# Mutating a nanobody against the loops of endoribonuclease L-PSP

The starting design was a 123-residue nanobody (VHH) that sat with its three CDRs against surface loops of endoribonuclease L-PSP from Actinomycetes. Every structure and binding effect described here was computed, and none was measured.

Target sequence: MSFITVSTPAAPEPVGAYSQGRRIGPFLQVCGQIATDAATGAVLRADIAEQTRRALKQVEAVLAADGAGWQDVLMVRVHLTHDDDFEAMDAAYRDVLAEPFPARTTVTVGLAPGALIEVDALAVRP

Starting nanobody: QVQLQESGGGLVQPGGSLRLSCAASGFISGLSRMSWVRQAPGEGREWVSDILVANGKTFYADSVKGRFTIARDNVKNTLYLLMDSLKSDDTAVYYCARGHVYTDGDIDWYDHWGQGTQVTVSS

A model of the two together, with the target as the first chain:
Amino acid sequence: MSFITVSTPAAPEPVGAYSQGRRIGPFLQVCGQIATDAATGAVLRADIAEQTRRALKQVEAVLAADGAGWQDVLMVRVHLTHDDDFEAMDAAYRDVLAEPFPARTTVTVGLAPGALIEVDALAVRP
Amino acid sequence: QVQLQESGGGLVQPGGSLRLSCAASGFISGLSRMSWVRQAPGEGREWVSDILVANGKTFYADSVKGRFTIARDNVKNTLYLLMDSLKSDDTAVYYCARGHVYTDGDIDWYDHWGQGTQVTVSS
């Protein structure tokens, strides 16, 4: 088995030493996505609900570039800047994903200035 | 410590061209956004253009699209702004600035600024 690099212009171009997605066999890892403004490449100036929707749509774009969707996702990792944002994030998350939900970890950590959320995903397509 | 020094400003007629330079001393991280920001007399600072150090992607304010070109020479550690088809409302002090790759031109998000160079477009 060999690694395949997944990329799409529908998601932000990497700004460091990483790929938007990497696949080996059935496993696709999507990199961490923060909500960006396409016109500037900067963090989207929006509340946690809008940032959540944008970040998830960016993950979805990378999944789609490899023929995957949310139904193929095994694990989602959610990184929040503020723990008070959990409920609003979770509500926006439910607007984008549908049951059955993937496994999830949610943590509070430092993120890039202005970012309220960063999301990555592991998909499996047997 | 990063220090930024602009040069290349001057007086030019409408329709003319200038090239601004910004020499950077010290290391410019791949997580950097390098920017040109201008301030006309009596006005706030206005974002002009960005370049992302890691991937070279560029962004422009609508007011300068098609007329200005931002570029960076990694070897010389120098940022450029090529200004064509200059208009009188391009008259401003032009600043070179550095910030995090995810900042957007809000003055509070830049961590390093040059001293500025005056561009005057006179009729």

Residues are numbered sequentially along each chain, not by an antibody scheme.

In CDR3, Y102 lay against target V15, I34, V43 and A112, and its backbone hydrogen-bonded to that of V43. Binder H100 and W109 rested on target P113, and V101 on target V15. Binder D104 and D106 both formed salt bridges with target R45.

From CDR1, R33 hydrogen-bonded to the target backbone at T40 and G41. In CDR2, F59 covered target A39, T40 and G41, while A54 met target V15. Its neighbour N55 leaned on target E13 and hydrogen-bonded to the backbone of P14.

## CDR3 and CDR2 around target P113 and V15

The first mutant, T103->L in CDR3, came out ahead of the starting design in the prediction. Threonine had only grazed target A42, whereas leucine lay against target P113. Binder W109 lost its contact with that proline, and binder D104 shifted its packing from target A42 to T40. A proline ring offers a nonpolar surface, which probably suited the longer, hydrophobic leucine. The mutation was carried forward.

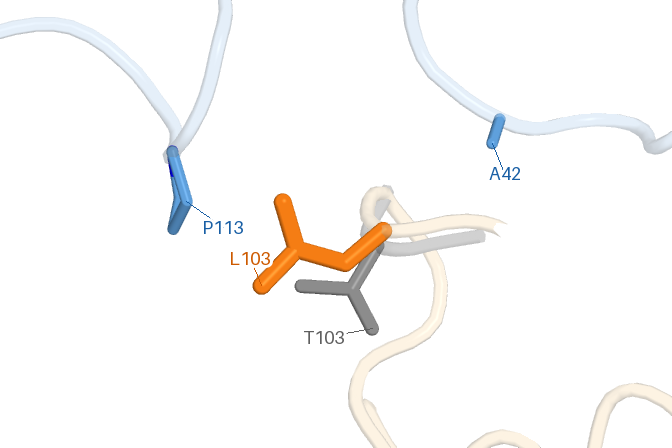
T103->L is shown with target A42 and P113, with the old side chain gray, the new one orange and target residues blue. Here and below, any dashes link polar atoms that lie close in one sampled model; the text counts only contacts that most of the models share.

Adding A54->G in CDR2 and V101->T in CDR3 put the next mutant ahead of the best design so far in the prediction. Both positions faced target V15. Without its methyl group, position 54 kept only a marginal contact there, while T101 packed against it as valine had. Threonine keeps valine's branched shape but is more polar, and glycine gives a loop more room and freedom. Either might have helped, although the contacts offered no clear reason. Both mutations were kept.

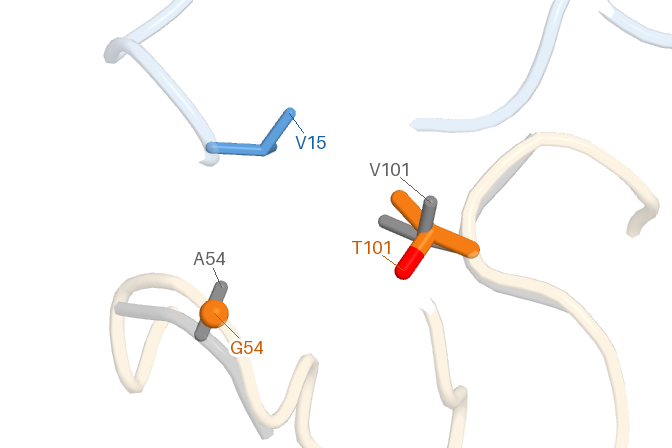
V101->T and A54->G are shown beside target V15.

The double reversion T101->V and L103->T fell far behind in the prediction. Position 101 stayed against target V15, but position 103 gave up target P113 for a glancing touch on A42. Binder W109 returned to P113, and binder D104 left target T40. This largely undid the rearrangement seen with L103, consistent with leucine being useful there, although V101 may have shared the cost. T101 and L103 stayed.

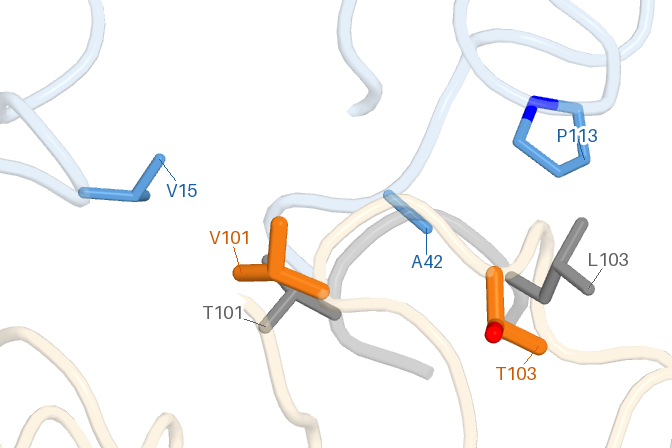
T101->V and L103->T appear with target V15, A42 and P113.

## Along the target loop from A38 to R45

A mutant combining F59->I in CDR2 with D104->Y in CDR3 came out ahead in the prediction. Phenylalanine had spanned target A39, T40 and G41, while isoleucine met only T40. Y104 also rested on T40, and binder K57 now joined them, adding a hydrogen bond to the backbone of target A38. Both salt bridges to target R45 disappeared, as did the contact between binder Y102 and target V15.

Gathering side chains around T40 may have been worth more than the charge pairs, which often contribute little when exposed to water. Neither mutation could be credited separately, and both entered the best design so far.

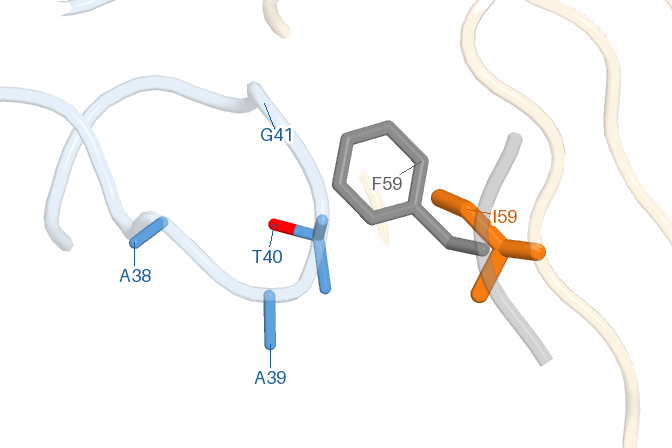
F59->I is shown with target A38, A39, T40 and G41.

With H100->I and Y102->S in CDR3, the nanobody came out far behind in the prediction. H100 had rested on target P113, and Y102 on target I34, A42, V43 and A112. The mutant could not be placed reliably, so its contacts were unknown. Serine is much too small to cover the surface under a tyrosine ring, a plausible cause, but losing the histidine could also have mattered. Neither mutation was kept.

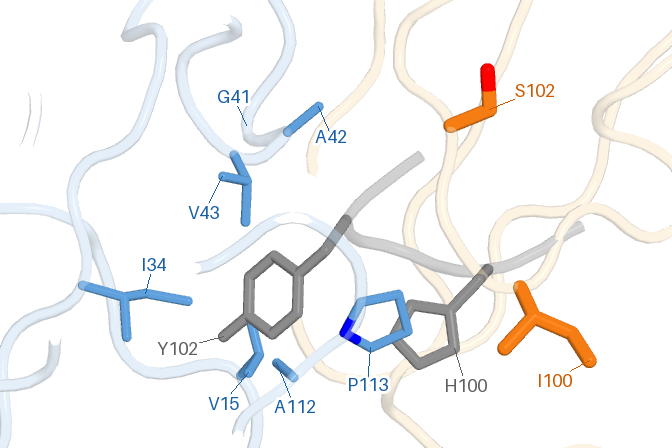
Y102->S and H100->I are laid onto the earlier design's pose, among target V15, I34, G41, A42, V43, A112 and P113.

The single CDR1 mutation R33->L landed far behind in the prediction and was dropped. Arginine had hydrogen-bonded to the backbone of target T40, and with leucine no dependable binding arrangement emerged. Leucine's side chain is shorter and cannot donate a hydrogen bond, so R33 probably helped to locate the nanobody on this loop.

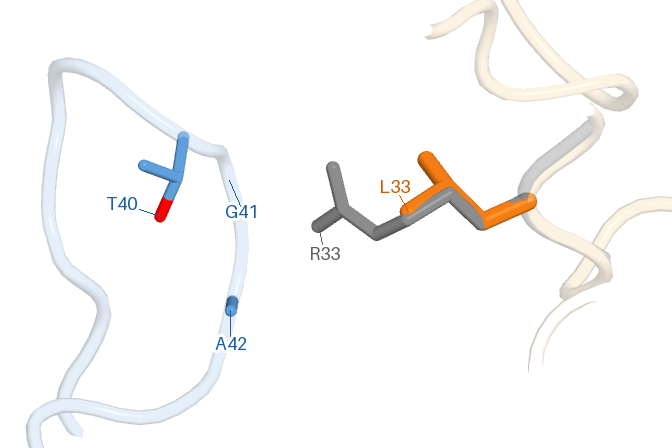
R33->L is overlaid on the earlier design's pose beside target T40, G41 and A42.

Pairing L31->N in CDR1 with Y104->A in CDR3 left the mutant behind the best design so far in the prediction. L31 had just reached target V15, and asparagine found no consistent partner. Alanine only skimmed target T40, A42 and R45, where tyrosine had packed on T40. Binder N55 gained a hydrogen bond to the backbone of target P14, and T101 settled against target V15, but these apparently did not make up for trimming two sizeable side chains. The pair was set aside.

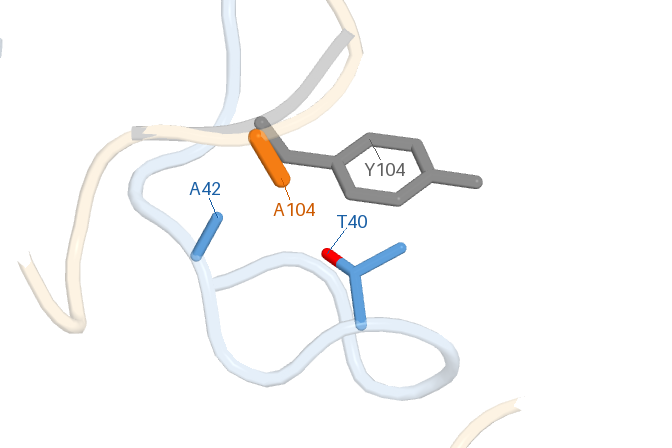
Y104->A is shown near target T40 and A42.

R33->H in CDR1, together with L52->E in CDR2, finished far behind in the prediction and was not retained. R33 had bonded to the backbone of target T40, with L52 lightly touching T40 and G41. The mutant's position on the target was too uncertain to interpret. Histidine, like leucine, lacks arginine's reach, which fitted a need for a long donor at position 33. A negative charge near the loop's backbone carbonyls may have added a penalty.

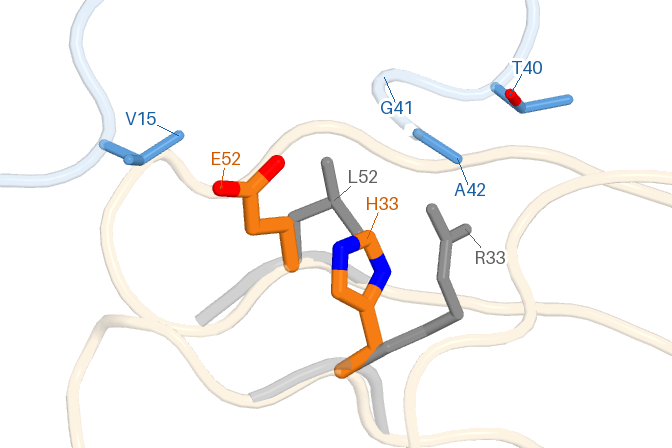
R33->H and L52->E are placed on the earlier design's pose with target V15, T40, G41 and A42.

The prediction put G54->A in CDR2 plus Y104->R in CDR3 far behind. Alanine turned a faint contact with target V15 into packing, binder Y102 regained V15, and arginine lay on target T40 as tyrosine had. These contacts did not explain the loss. Bringing a positive charge near target R45 was one possible cost, and restricting the CDR2 backbone was another. G54 and Y104 remained.

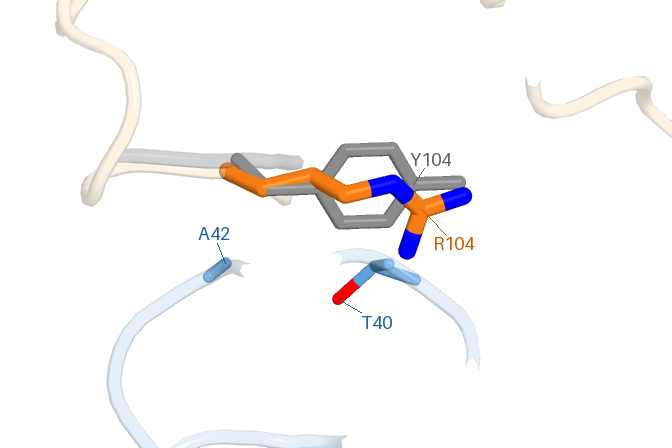
Y104->R appears alongside target T40 and A42.

Two leucine substitutions, K57->L in CDR2 and Y102->L in CDR3, came out far behind in the prediction. L57 still met target T40 but had no amino group to bond to the backbone of A38. L102 kept the backbone hydrogen bond with target V43 and the packing on I34 and V43, while losing A42 and A112. Each position thus preserved only part of its role, and neither mutation went forward.

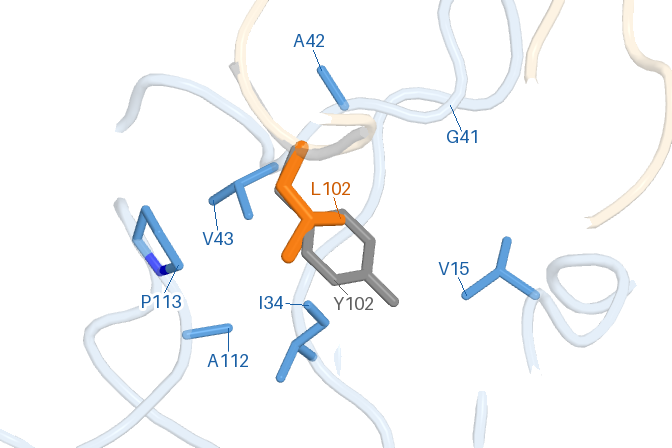
Y102->L is shown among target V15, I34, G41, A42, V43, A112 and P113.

On its own, I59->H in CDR2 fell behind in the prediction. Histidine touched target T40 as isoleucine had, but binder K57 lost both its packing on T40 and its hydrogen bond to target A38. K57 had also lacked those contacts when position 59 was phenylalanine. This suggested that a compact aliphatic side chain let the lysine settle against the loop more readily than a ring did. I59 was retained.

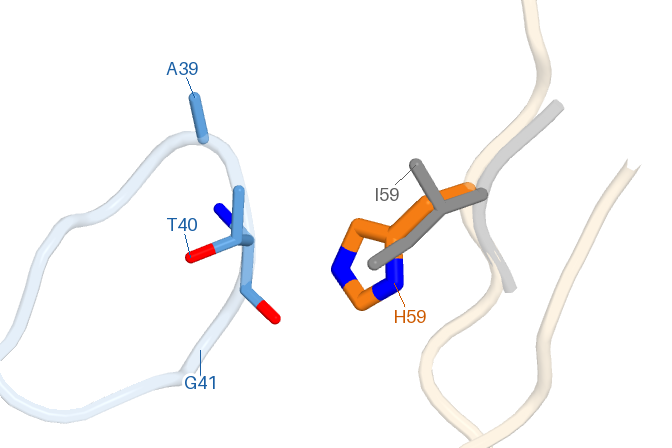
I59->H is shown next to target A39, T40 and G41.

## CDR2 beside target E13 to V15

The CDR2 mutant carrying L52->Q and N55->W ended far behind in the prediction. In the best design so far, N55 lay against target E13 and V15 and hydrogen-bonded to the E13 backbone, while L52 brushed target T40 and G41. No trustworthy placement was found for the mutant. Tryptophan may have been too bulky for asparagine's spot, or glutamine may have disturbed the loop at position 52. Both were discarded.

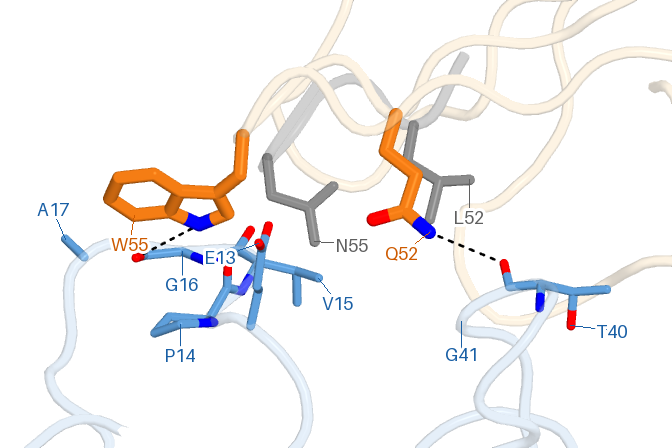
N55->W and L52->Q appear with target E13, P14, V15, G16, A17, T40 and G41.

At the same positions, L52->N and N55->D came out far behind in the prediction and were also dropped. Again, the modelled complex was too uncertain to supply new contacts. Aspartate is about the size of asparagine, but it lacks the amide donor and would bring a negative charge close to target E13. However, each polar replacement of L52 had also coincided with an unreliable placement, so that leucine may have mattered more than its slight contacts implied.

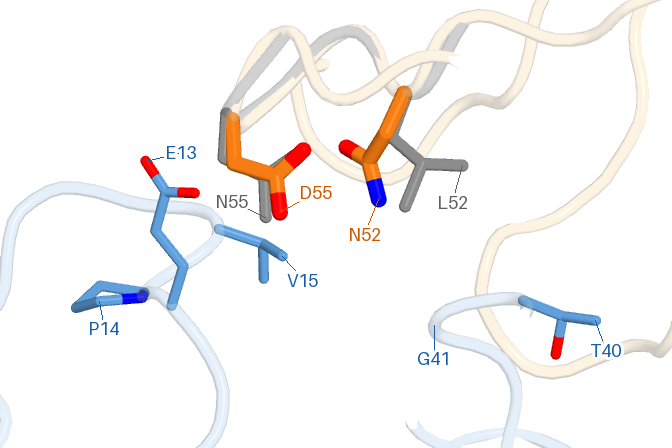
N55->D and L52->N are superimposed on the earlier design's pose with target E13, P14, V15, T40 and G41.

## CDR3 positions 100 to 104 and the neighbouring loops

Introducing H100->D and Y102->I into CDR3 sent the mutant far behind in the prediction. The histidine had met target P113, and the tyrosine had covered target I34, A42, V43 and A112. Their replacements could not be positioned with confidence. Aspartate is a poor partner for a nonpolar proline ring, and isoleucine is shorter than tyrosine, so either could have contributed. Neither was adopted.

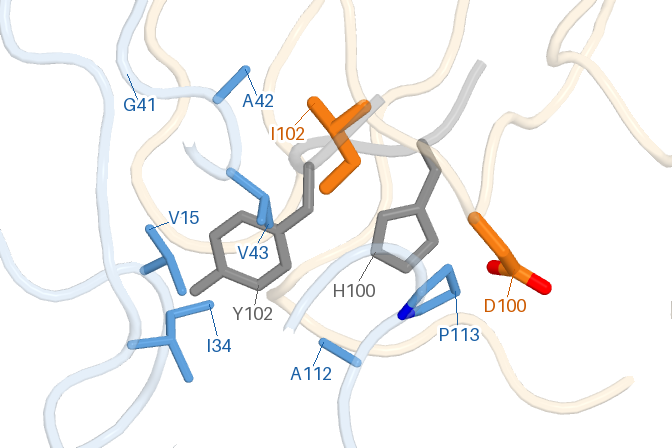
Y102->I and H100->D are shown with target V15, I34, G41, A42, V43, A112 and P113.

G54->F in CDR2 with Y104->L in CDR3 trailed far behind in the prediction and was rejected. Phenylalanine spread over target E13, P14 and V15, where glycine had made little contact, and leucine met target A42 as well as T40. Binder N55 gained a hydrogen bond to target E13, and Y102 reached target V15. The added contacts did not account for the outcome. Both replacements of G54 had fared badly, but each came with the loss of Y104, so a preference for glycine remained tentative.

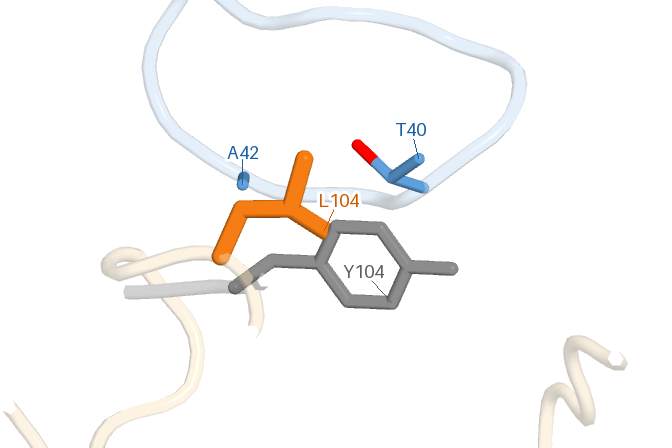
Y104->L is drawn with target T40 and A42.

Tested alone, Y102->L came out far behind in the prediction. Leucine again held on to target I34 and V43 and kept the backbone hydrogen bond, but it lost target A42 and A112. This time the cost belonged to one side chain. Hydrophobic character and backbone pairing were apparently insufficient, and the broad tyrosine ring was probably needed to span the patch. Y102 stayed.

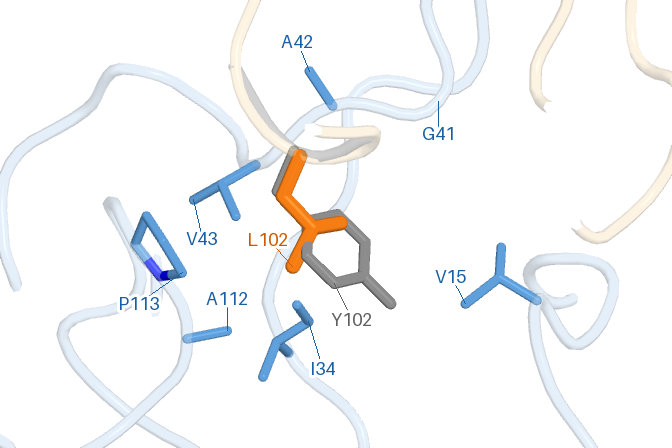
Y102->L appears with target V15, I34, G41, A42, V43, A112 and P113.

Restoring two starting CDR3 residues, through T101->V and Y104->D, placed the mutant behind in the prediction. Either side chain at position 101 only grazed target V15, G41 and A42. D104 recovered its salt bridge with target R45 and packed on A42 instead of T40, while binder K57 lost its hold on target A38 and T40. The salt bridge seemed a poor exchange for those contacts, although the effect of valine was not separated. The best design so far was unchanged.

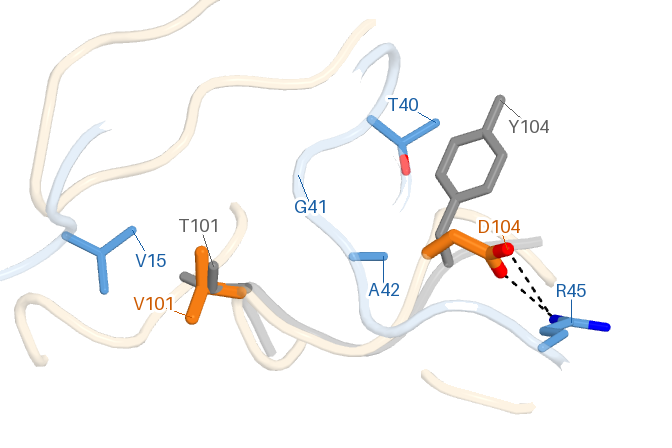
Y104->D and T101->V are shown with target V15, T40, G41, A42 and R45.

A mutant with L31->Y in CDR1 and L103->Y in CDR3 came out far behind in the prediction. Y31 packed against target V15 and G16, where leucine had hardly reached V15, and Y103 remained on target P113. Nothing in those contacts explained the drop. The larger rings may have strained the fit of either loop, and neither was kept.

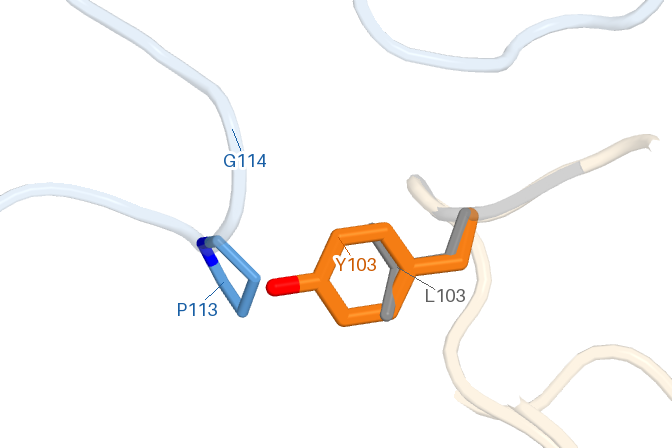
L103->Y is shown beside target P113 and G114.

## The whole interface

The best design overall carried A54->G, F59->I, V101->T, T103->L and D104->Y. It came out far ahead of the starting nanobody in the prediction, with moderate confidence in its modelled interface.

Final nanobody: QVQLQESGGGLVQPGGSLRLSCAASGFISGLSRMSWVRQAPGEGREWVSDILVGNGKTIYADSVKGRFTIARDNVKNTLYLLMDSLKSDDTAVYYCARGHTYLYGDIDWYDHWGQGTQVTVSS

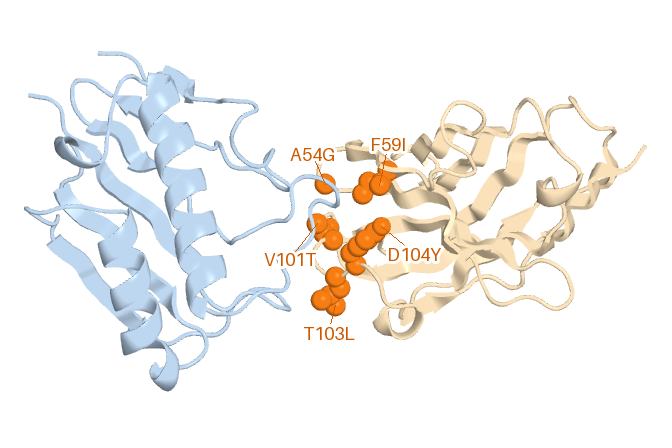
The whole final complex is shown with the target pale blue, the binder pale orange and the side chains that differ from the start as orange spheres.

The predictions favored a binder that covered the target's nonpolar loop residues while hydrogen-bonding to exposed backbone. Single mutations gave the clearest evidence. They supported a broad tyrosine at binder position 102 across target I34, A42, V43 and A112, and a long arginine at 33 reaching the backbone of target T40. They also favored leucine over threonine at 103, against target P113, and isoleucine over histidine at 59, against target T40.

Paired mutations gave less direct support to the remaining binder positions. The favored arrangement had K57 donating a hydrogen bond to target A38, the Y104 ring on target T40, H100 on target P113, and a small neutral amide at 55 beside target E13. It also kept L31, L52, G54 and T101, despite their light contacts.

The predictions argued against shortening R33 or Y102 and, less certainly, against polar residues at 52 or bulky rings at 31, 54 and 103. Extra contact with target V15 and a restored salt bridge to R45 did not rescue the mutants that gained them. What the predictions favored was an intact Y102 patch, leucine on P113, and a cluster of packing and backbone hydrogen bonds around target T40.